# A nanobody against a RimI-like acetylase

Our starting design is a 122-residue nanobody that lies across several strands and neighboring loops of its target, a ribosomal protein S18 acetylase RimI-like enzyme from an unclassified Janthinobacterium.

Target sequence: MFLPDNLDSLHTYAAKLGSHALRCEAWVAQKLVGLIAIYCNDHGTRTAFISNVSVLPDWYNRGIATQLLARAIEEARLAGMHEIRLEVDQDNASAIGLYCKAGFGKVSGTAQSIFMQRCIRI

Starting nanobody: QVQLQESGGGLVQAGGSLRLSCAASGSRFRIAAWGWYRQAPGKEREFVATIGPGGGTDYADSVKGRFTISRDNAKNTVYLQMNSLKPEDTAVYYCAVDLDGQIGYGEEDIYWGQGTQVTVSS

Co-folded model of the target and the binder:
Amino acid sequence: MFLPDNLDSLHTYAAKLGSHALRCEAWVAQKLVGLIAIYCNDHGTRTAFISNVSVLPDWYNRGIATQLLARAIEEARLAGMHEIRLEVDQDNASAIGLYCKAGFGKVSGTAQSIFMQRCIRI
Amino acid sequence: QVQLQESGGGLVQAGGSLRLSCAASGSRFRIAAWGWYRQAPGKEREFVATIGPGGGTDYADSVKGRFTISRDNAKNTVYLQMNSLKPEDTAVYYCAVDLDGQIGYGEEDIYWGQGTQVTVSS
């Protein structure tokens, strides 16, 4: 199991009670410092959906969101998904930048938000 | 913050149907997933159905084939169509939402409705 330099652990589990999302969690010294939630239950379209990326403010700018996103993409691939989508506020330049670096592109939007998508290589 | 308002509960004879609705209101939120849960007297709250951002659905084994969850994103509303109702379906039914979050420390907890009573008589 690979562990990033700035984290004590990174693990993923299905959150079956509640939302049925896969949760990827980043931990330092028994403290949850970041998480990402991704839905992989649309087997008809095989499109995963990222619903949450959160990092505690004291832990910003340490690559934690990047590592969580990379793990979530891999989990979607293992779950048999062929693409990943998300919705992000138009004014969230930091998040949009993160997603662009991870290979997401804009596909549509509204006045307040945009949808971004990437393919998952098999 | 989001507020949930459930409706459509009531008394129905076994074999009958009911349609539950739950509408979300509030400022500046997006819903990733909806769920329906139920709690009979003296029992723990149990999962009934969920619908994810892309429309993927999951059901408890006890309701598969009888219950259908659907969502209307334009109205921020989820529905539970309950057919072939049985006395063991008698419970308080709760809707739940998982909000779509952004990079940062957004609130990612499940939000719950107040519940609506469904009573199925023999």

Every structure here, and every verdict on binding, comes from computation rather than measurement. Residues are numbered sequentially along each chain, without an antibody numbering scheme.

In the binder's CDR1, Arg28 and Arg30 form salt bridges with target Asp89, and Arg30 also pairs with target Glu87. In CDR2, Pro53 rests on target Tyr39 and Phe49, while binder Thr50 and Asp58 meet target His20. The framework contributes too, with Tyr37 against target Gly18 and Phe47 against target His20. In CDR3, Gly101 and Ile103 pair backbone to backbone with target Ser51 and Val53.

Each mutant is made from, and compared with, the best design so far, which we call the working design.

## The CDR2 turn and the middle of CDR3

Binder Gly54, in CDR2, only grazes target Asp42, and binder Gly104, in CDR3, brushes target Ser54, Val55 and Tyr60. How would you describe the impact of G54R+G104I on binding?

Negative, the prediction says, so we keep the starting design. The mutant has no reliable pose from which to read new contacts. Glycine allows backbone shapes that other residues resist, so either loop may be strained, but we cannot assign blame to one edit.

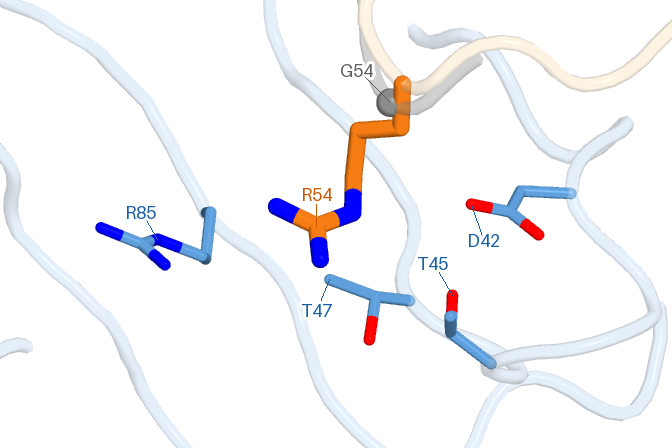
The G54R edit near target Asp42, Thr45, Thr47 and Arg85, with the old side chain in gray, the new one in orange and target residues in blue. In every panel, a dashed line is a polar contact in that particular model; the text goes by what most predictions agree on, which may be fewer bonds.

Binder Tyr105 makes only glancing contact with target Val55 and Tyr60. Is it fair to say that Y105S outperforms the working design?

No, predicted performance is on par, and the edit is left behind. Ser105 finds no lasting contact, and the pose shifts. Binder Ala32, Asp100 and Ile103 gain packing against target Tyr39, Asn52 and Leu32, respectively, while packing on target Glu87, Gly18 and His20 is lost. The tyrosine ring seems to contribute little here, or else the gains and losses cancel.

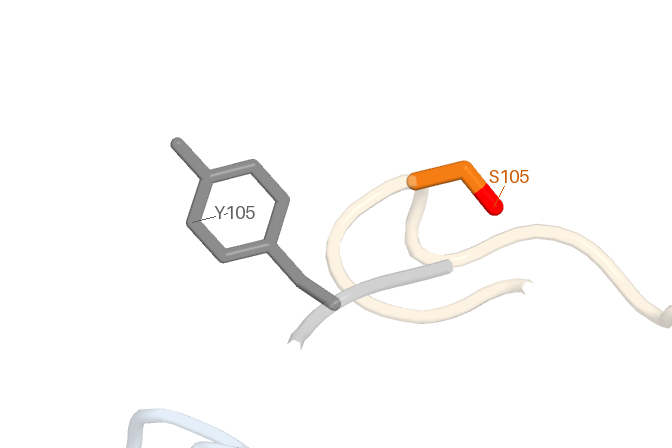
The Y105S edit, with the old binder laid onto the new pose and no target residue near enough to draw.

Binder Ile103, besides its backbone bond to target Val53, nestles against that valine and target Ala95 and Leu98. Binder Tyr105 still just skims the surface. Does binding rise after I103Q+Y105L?

Yes, it is predicted to rise, and this mutant becomes the working design. Gln103 holds no steady contact, but Leu105 settles against target Leu32, Gly34, Leu35, Ser54 and Leu56. A leucine suits this largely nonpolar patch, and covering it may outweigh the loss of the isoleucine's contacts. Because the edits arrive together, neither can take the credit alone.

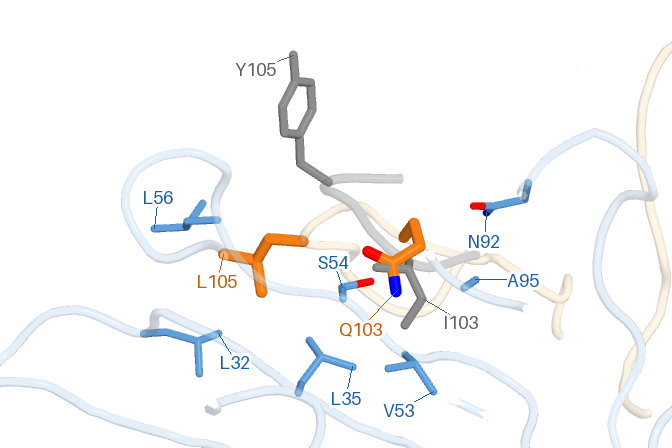
The I103Q+Y105L edits, with target Leu32, Leu35, Val53, Ser54, Leu56, Asn92 and Ala95.

## The end of CDR1

Binder Trp34 has only a faint contact with target Leu17. Does W34V damage binding?

It does; predicted binding suffers, and Trp34 stays. The mutant cannot be placed on the target with confidence, and so faint a contact hardly explains the loss. Perhaps the large ring supports the nanobody's own loops in a way that valine cannot.

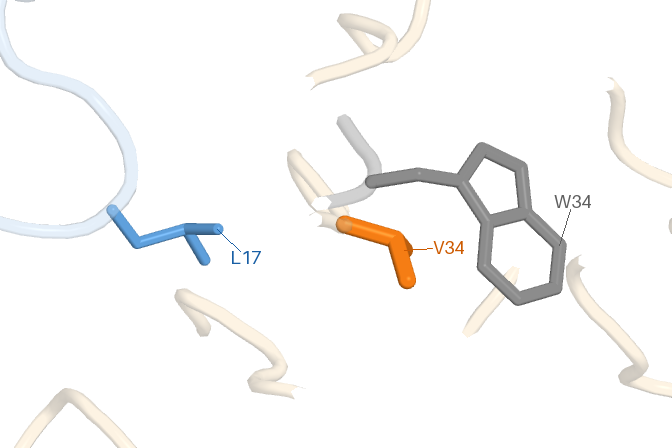
The W34V edit beside target Leu17.

## CDR3 along the target's strands

Return to binder Leu105, seated on target Leu32, Gly34, Leu35, Ser54 and Leu56. With L105F, does the binder become less sticky?

No, it is modelled as about equally sticky, and we keep leucine. Phe105 covers the same patch and also reaches target Val33 and Val55, while binder Phe47 picks up target Leu17. The patch appears to accept either hydrophobic side chain, and touching more residues brings no evident advantage.

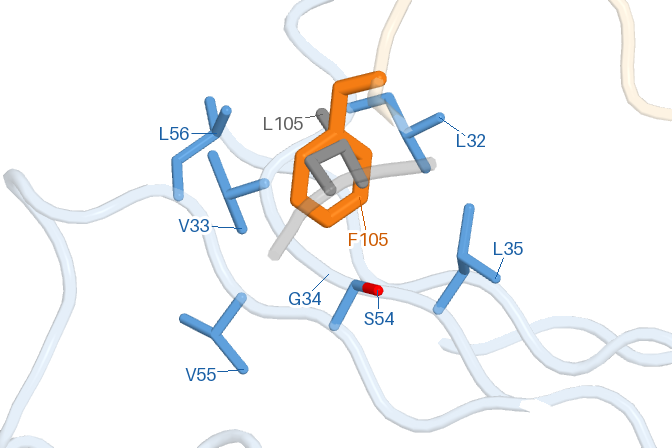
The L105F edit, with target Leu32 through Leu35 and Ser54 through Leu56.

In the working design, binder Gln102 lies loosely beside target Asn52, Val53, Asn92 and Tyr99. What impact would you expect from Q102H?

A negligible one, according to the prediction, so glutamine remains. His102 leans on target Val53 and forms a hydrogen bond with target Tyr99. That bond may do little more than repay the cost of taking polar groups out of water.

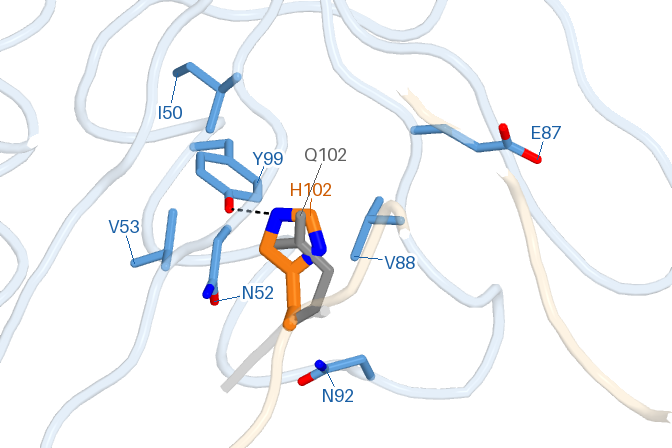
The Q102H edit among target residues including Asn52, Val53, Asn92 and Tyr99.

Binder Asp100 sits against target Ser51, with its negative charge close to that of target Glu87. Would you say that D100N outperforms the working design?

Yes, it is predicted to do better, and we carry it forward. The pose shifts, and Asn100 packs against target Ala37, hydrogen-bonds to target Tyr39 and uses its backbone to bond with target Asn52. Binder Ala32 now meets target Tyr39, while binder Gln102 touches target Asn52 and bonds to the backbone of target Ser51. In exchange, the bonds from binder Asp98 to target Tyr39 and from binder Gly101 to target Ser51 disappear.

Asparagine has nearly the shape of aspartate, but it is neutral and its side chain can donate hydrogen bonds. The gain plausibly combines relief from repulsion with a better polar fit.

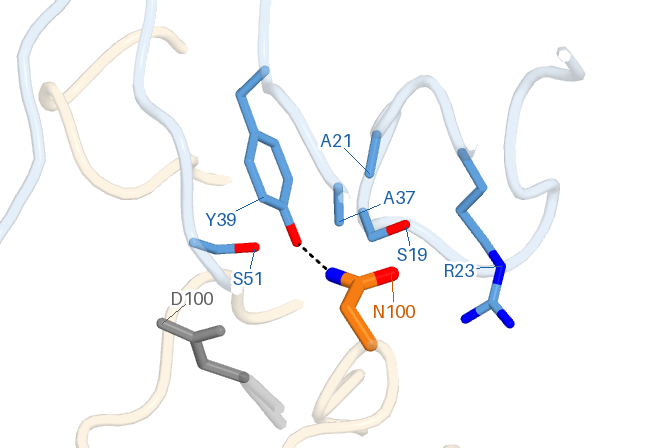
The D100N edit, with the old binder laid onto the new pose, near target Ser19, Ala21, Arg23, Ala37, Tyr39 and Ser51.

## CDR2 and the target's loops

Binder Gly56 scarcely reaches target Asn41 and Asp42. Does G56W harm binding?

It doesn't; predicted binding improves greatly, and Trp56 joins the working design. Its ring lies against target His20, Asn41 and Asp42. Binder Phe47 also regains target His20, although binder Gln102 loses its bond to the backbone of target Ser51. The broad ring probably fills space that glycine leaves empty and helps enclose the histidine.

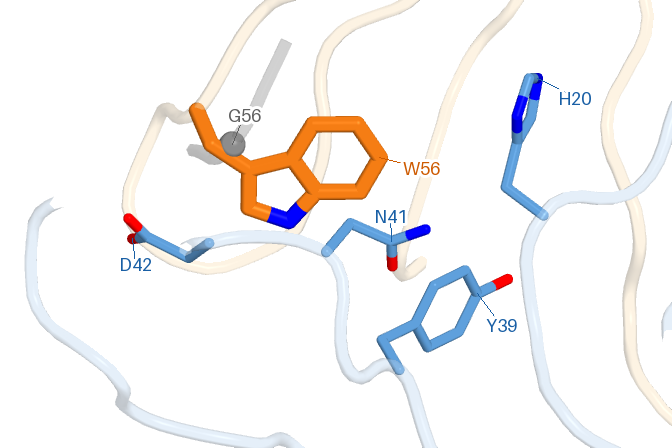
The G56W edit, with target His20, Tyr39, Asn41 and Asp42.

## The flanks of CDR3

Binder Asn100 now touches target Ala37, hydrogen-bonds to target Tyr39 and Ser51, and keeps its backbone bond to target Asn52. Does N100K make the binder less sticky?

Yes, far less sticky in the model, so we discard it. Lys100 gives up those partners and lies against target Arg23. As the pose shifts, binder Gly101 gains a backbone bond to target Ser54, but the salt bridge from binder Arg30 to target Glu87 breaks, and contacts with target His20 and Lys16 are lost. Lysine is probably too long for the asparagine's site, and a positive neighbor offers a poor alternative.

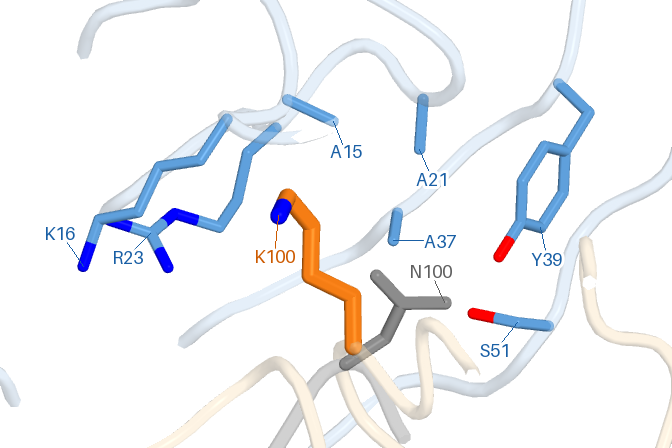
The N100K edit among target residues including Lys16, Arg23, Ala37, Tyr39 and Ser51.

Binder Asp98 rests against target Ser19 and hydrogen-bonds to it. How would you describe the effect of D98Y?

Strongly negative, by prediction, and aspartate stays. Tyr98 still touches target Ser19 but no longer bonds to it, and its backbone bonds to target Tyr39. The binder moves, making new contacts with target Phe49, Leu17 and Ser54. Meanwhile framework Tyr37 loses its packing on target Leu17 and its bond to target Gly18, and framework Phe47 leaves target His20. A bulky ring in place of a compact polar group may pry the framework away.

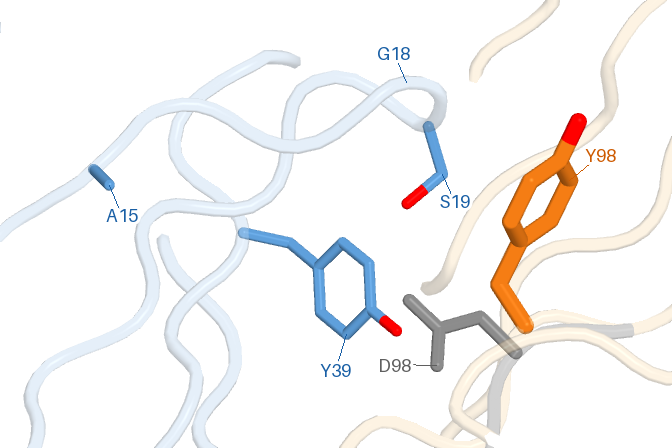
The D98Y edit, with target Ala15, Gly18, Ser19 and Tyr39.

Consider binder Asn100 again, among target Ala37, Tyr39, Ser51 and Asn52. Does N100R outperform the working design?

No, it is predicted to underperform by a wide margin, and we set it aside. Arg100 presses against target Arg23, bringing like charges together. In the altered pose, binder Ile31 meets target Phe49, Ser51 and Glu87, but binder Arg30 loses its salt bridge to target Asp89, and binder Tyr37 loses its packing on target Leu17 and its bond to target Gly18. As with lysine, length and charge are the likely trouble.

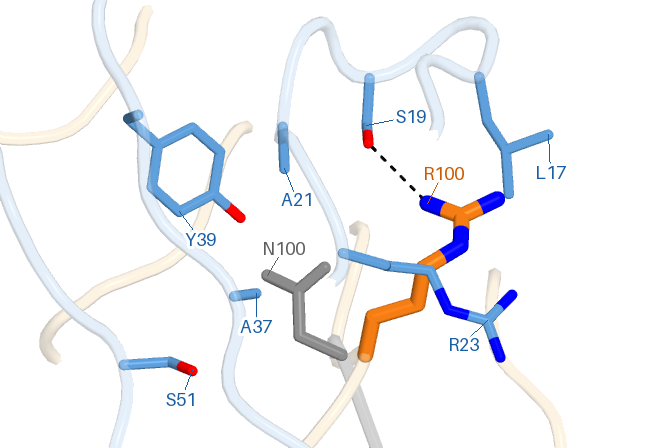
The N100R edit among target residues including Arg23, Ala37, Tyr39 and Ser51.

Farther along CDR3, binder Asp109 forms a salt bridge with target Arg23. Does binding rise after D109Y?

No, it is computed to fall, so we keep Asp109. Tyr109 still lies against the arginine but cannot pair with its charge. Binder Ile31 gains contacts with target Phe49 and Ser51, while binder Ile110 loses target Lys16. The new packing apparently does not make up for the salt bridge.

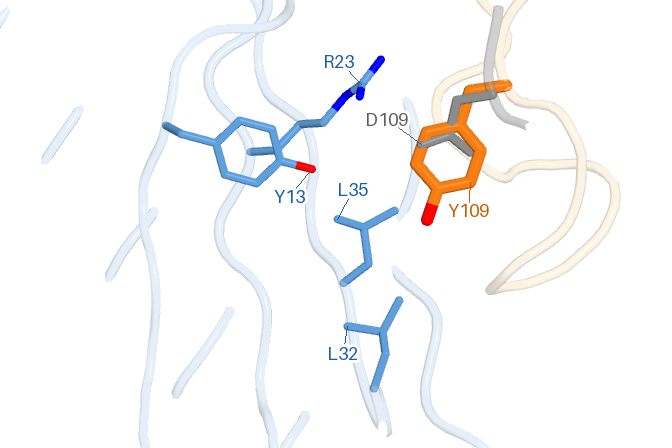
The D109Y edit, with target Tyr13, Arg23, Leu32 and Leu35.

## Around the target's His20 loop

Binder Trp56 spans target His20, Asn41 and Asp42. Does W56T damage binding?

It does; modelled binding suffers, and tryptophan stays. Thr56 hydrogen-bonds to target Asp42, and binder Gln102 recovers its bond to the backbone of target Ser51. But target His20 loses its packing with binder positions 47, 50 and 56. Taken with the glycine result, this suggests that broad coverage matters more here than a small polar contact.

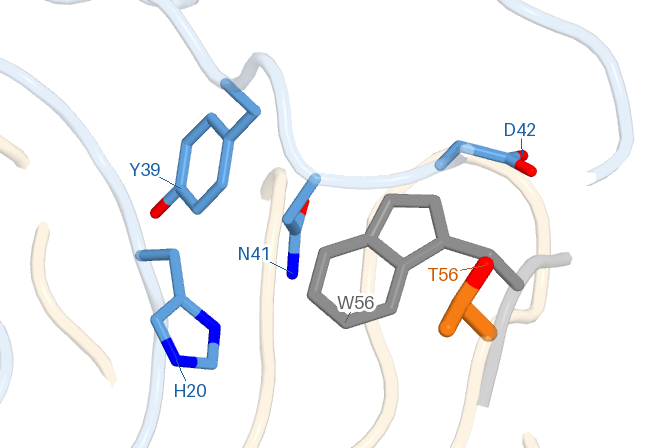
The W56T edit, with target His20, Tyr39, Asn41 and Asp42.

Binder Asn100 still rests on target Ala37 and bonds to target Tyr39, Ser51 and Asn52. With N100S, does the binder become less sticky?

Yes, it is predicted to be much less sticky, and asparagine remains. Ser100 makes only a backbone bond to target Ser51. The pose changes, bringing binder Ile31 onto target Tyr39 and Phe49 and binder Ala33 onto target His20. Binder Phe47 and Trp56 leave that histidine, and binder Tyr37 loses its bond to target Gly18.

Serine is small and neutral, so charge and excess length cannot be the whole story at this position. The site seems to need asparagine's particular reach and hydrogen-bonding pattern.

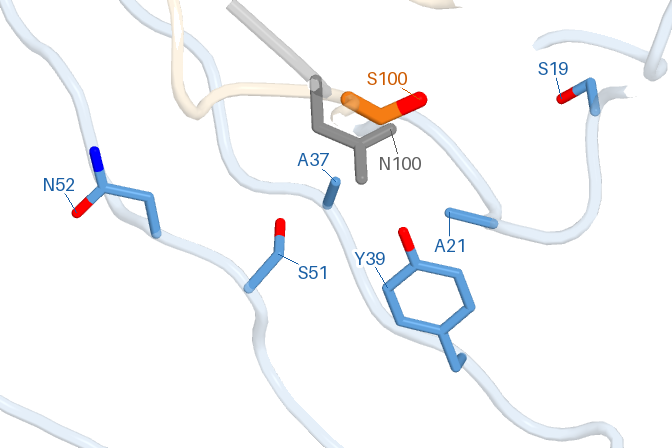
The N100S edit, with target Ser19, Ala21, Ala37, Tyr39, Ser51 and Asn52.

Binder Ile110 lies against target Lys16 and Gly18. What impact does I110E have on binding?

A negative one, the model suggests, and isoleucine stays. Glu110 touches target Leu17 instead and forms no salt bridge with the lysine. Binder Asn100 gains contact with target Arg23 and the backbone of binder Gly101 bonds to target Asn52, but binder Phe47 loses target His20. Nonpolar packing probably matters more here than the chance of a charge pair, since much of a lysine's side chain is hydrocarbon.

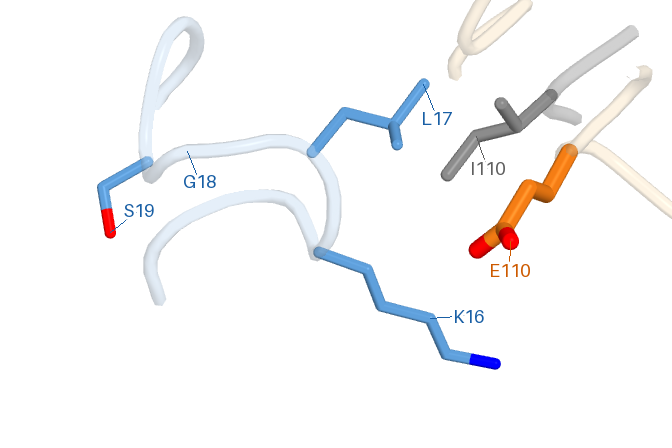
The I110E edit beside target Lys16, Leu17, Gly18 and Ser19.

## The whole interface

The best design overall carries G56W+D100N+I103Q+Y105L. It is predicted to bind far better than the starting design, and its interface is modelled with confidence.

Final nanobody: QVQLQESGGGLVQAGGSLRLSCAASGSRFRIAAWGWYRQAPGKEREFVATIGPGGWTDYADSVKGRFTISRDNAKNTVYLQMNSLKPEDTAVYYCAVDLNGQQGLGEEDIYWGQGTQVTVSS

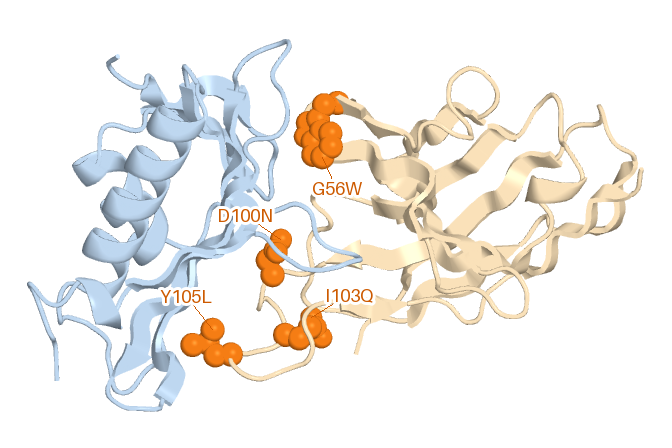
The final complex, with the target in pale blue, the binder in pale orange and the side chains changed by G56W+D100N+I103Q+Y105L as orange spheres.

So what does this target want from a binder? At binder position 100, the predictions favor asparagine, a compact neutral amide that bonds to target Tyr39 and Ser51. At binder position 56, they favor tryptophan's broad ring, which joins binder Tyr37, Phe47 and Thr50 around target His20. At binder position 105, leucine and phenylalanine serve about equally on the patch around target Leu32, Leu35 and Leu56, though both are seen only alongside binder Gln103.

Around these, the predictions favor keeping binder Asp98 for its hydrogen bond to target Ser19, binder Asp109 for its charge opposite target Arg23, and nonpolar binder Ile110 against target Lys16 and Gly18. Binder Arg30 bridges to target Glu87 and Asp89 in the final model, although no mutant tests it.

They disfavor a charged or shortened side chain at binder position 100, tyrosine in place of either of those aspartates, glutamate at 110, smaller replacements for Trp34 or Trp56, and the combined G54R+G104I edit. The largest predicted losses all shift the pose and strip framework contacts from the target's His20 loop, so a new contact is best judged together with what it displaces.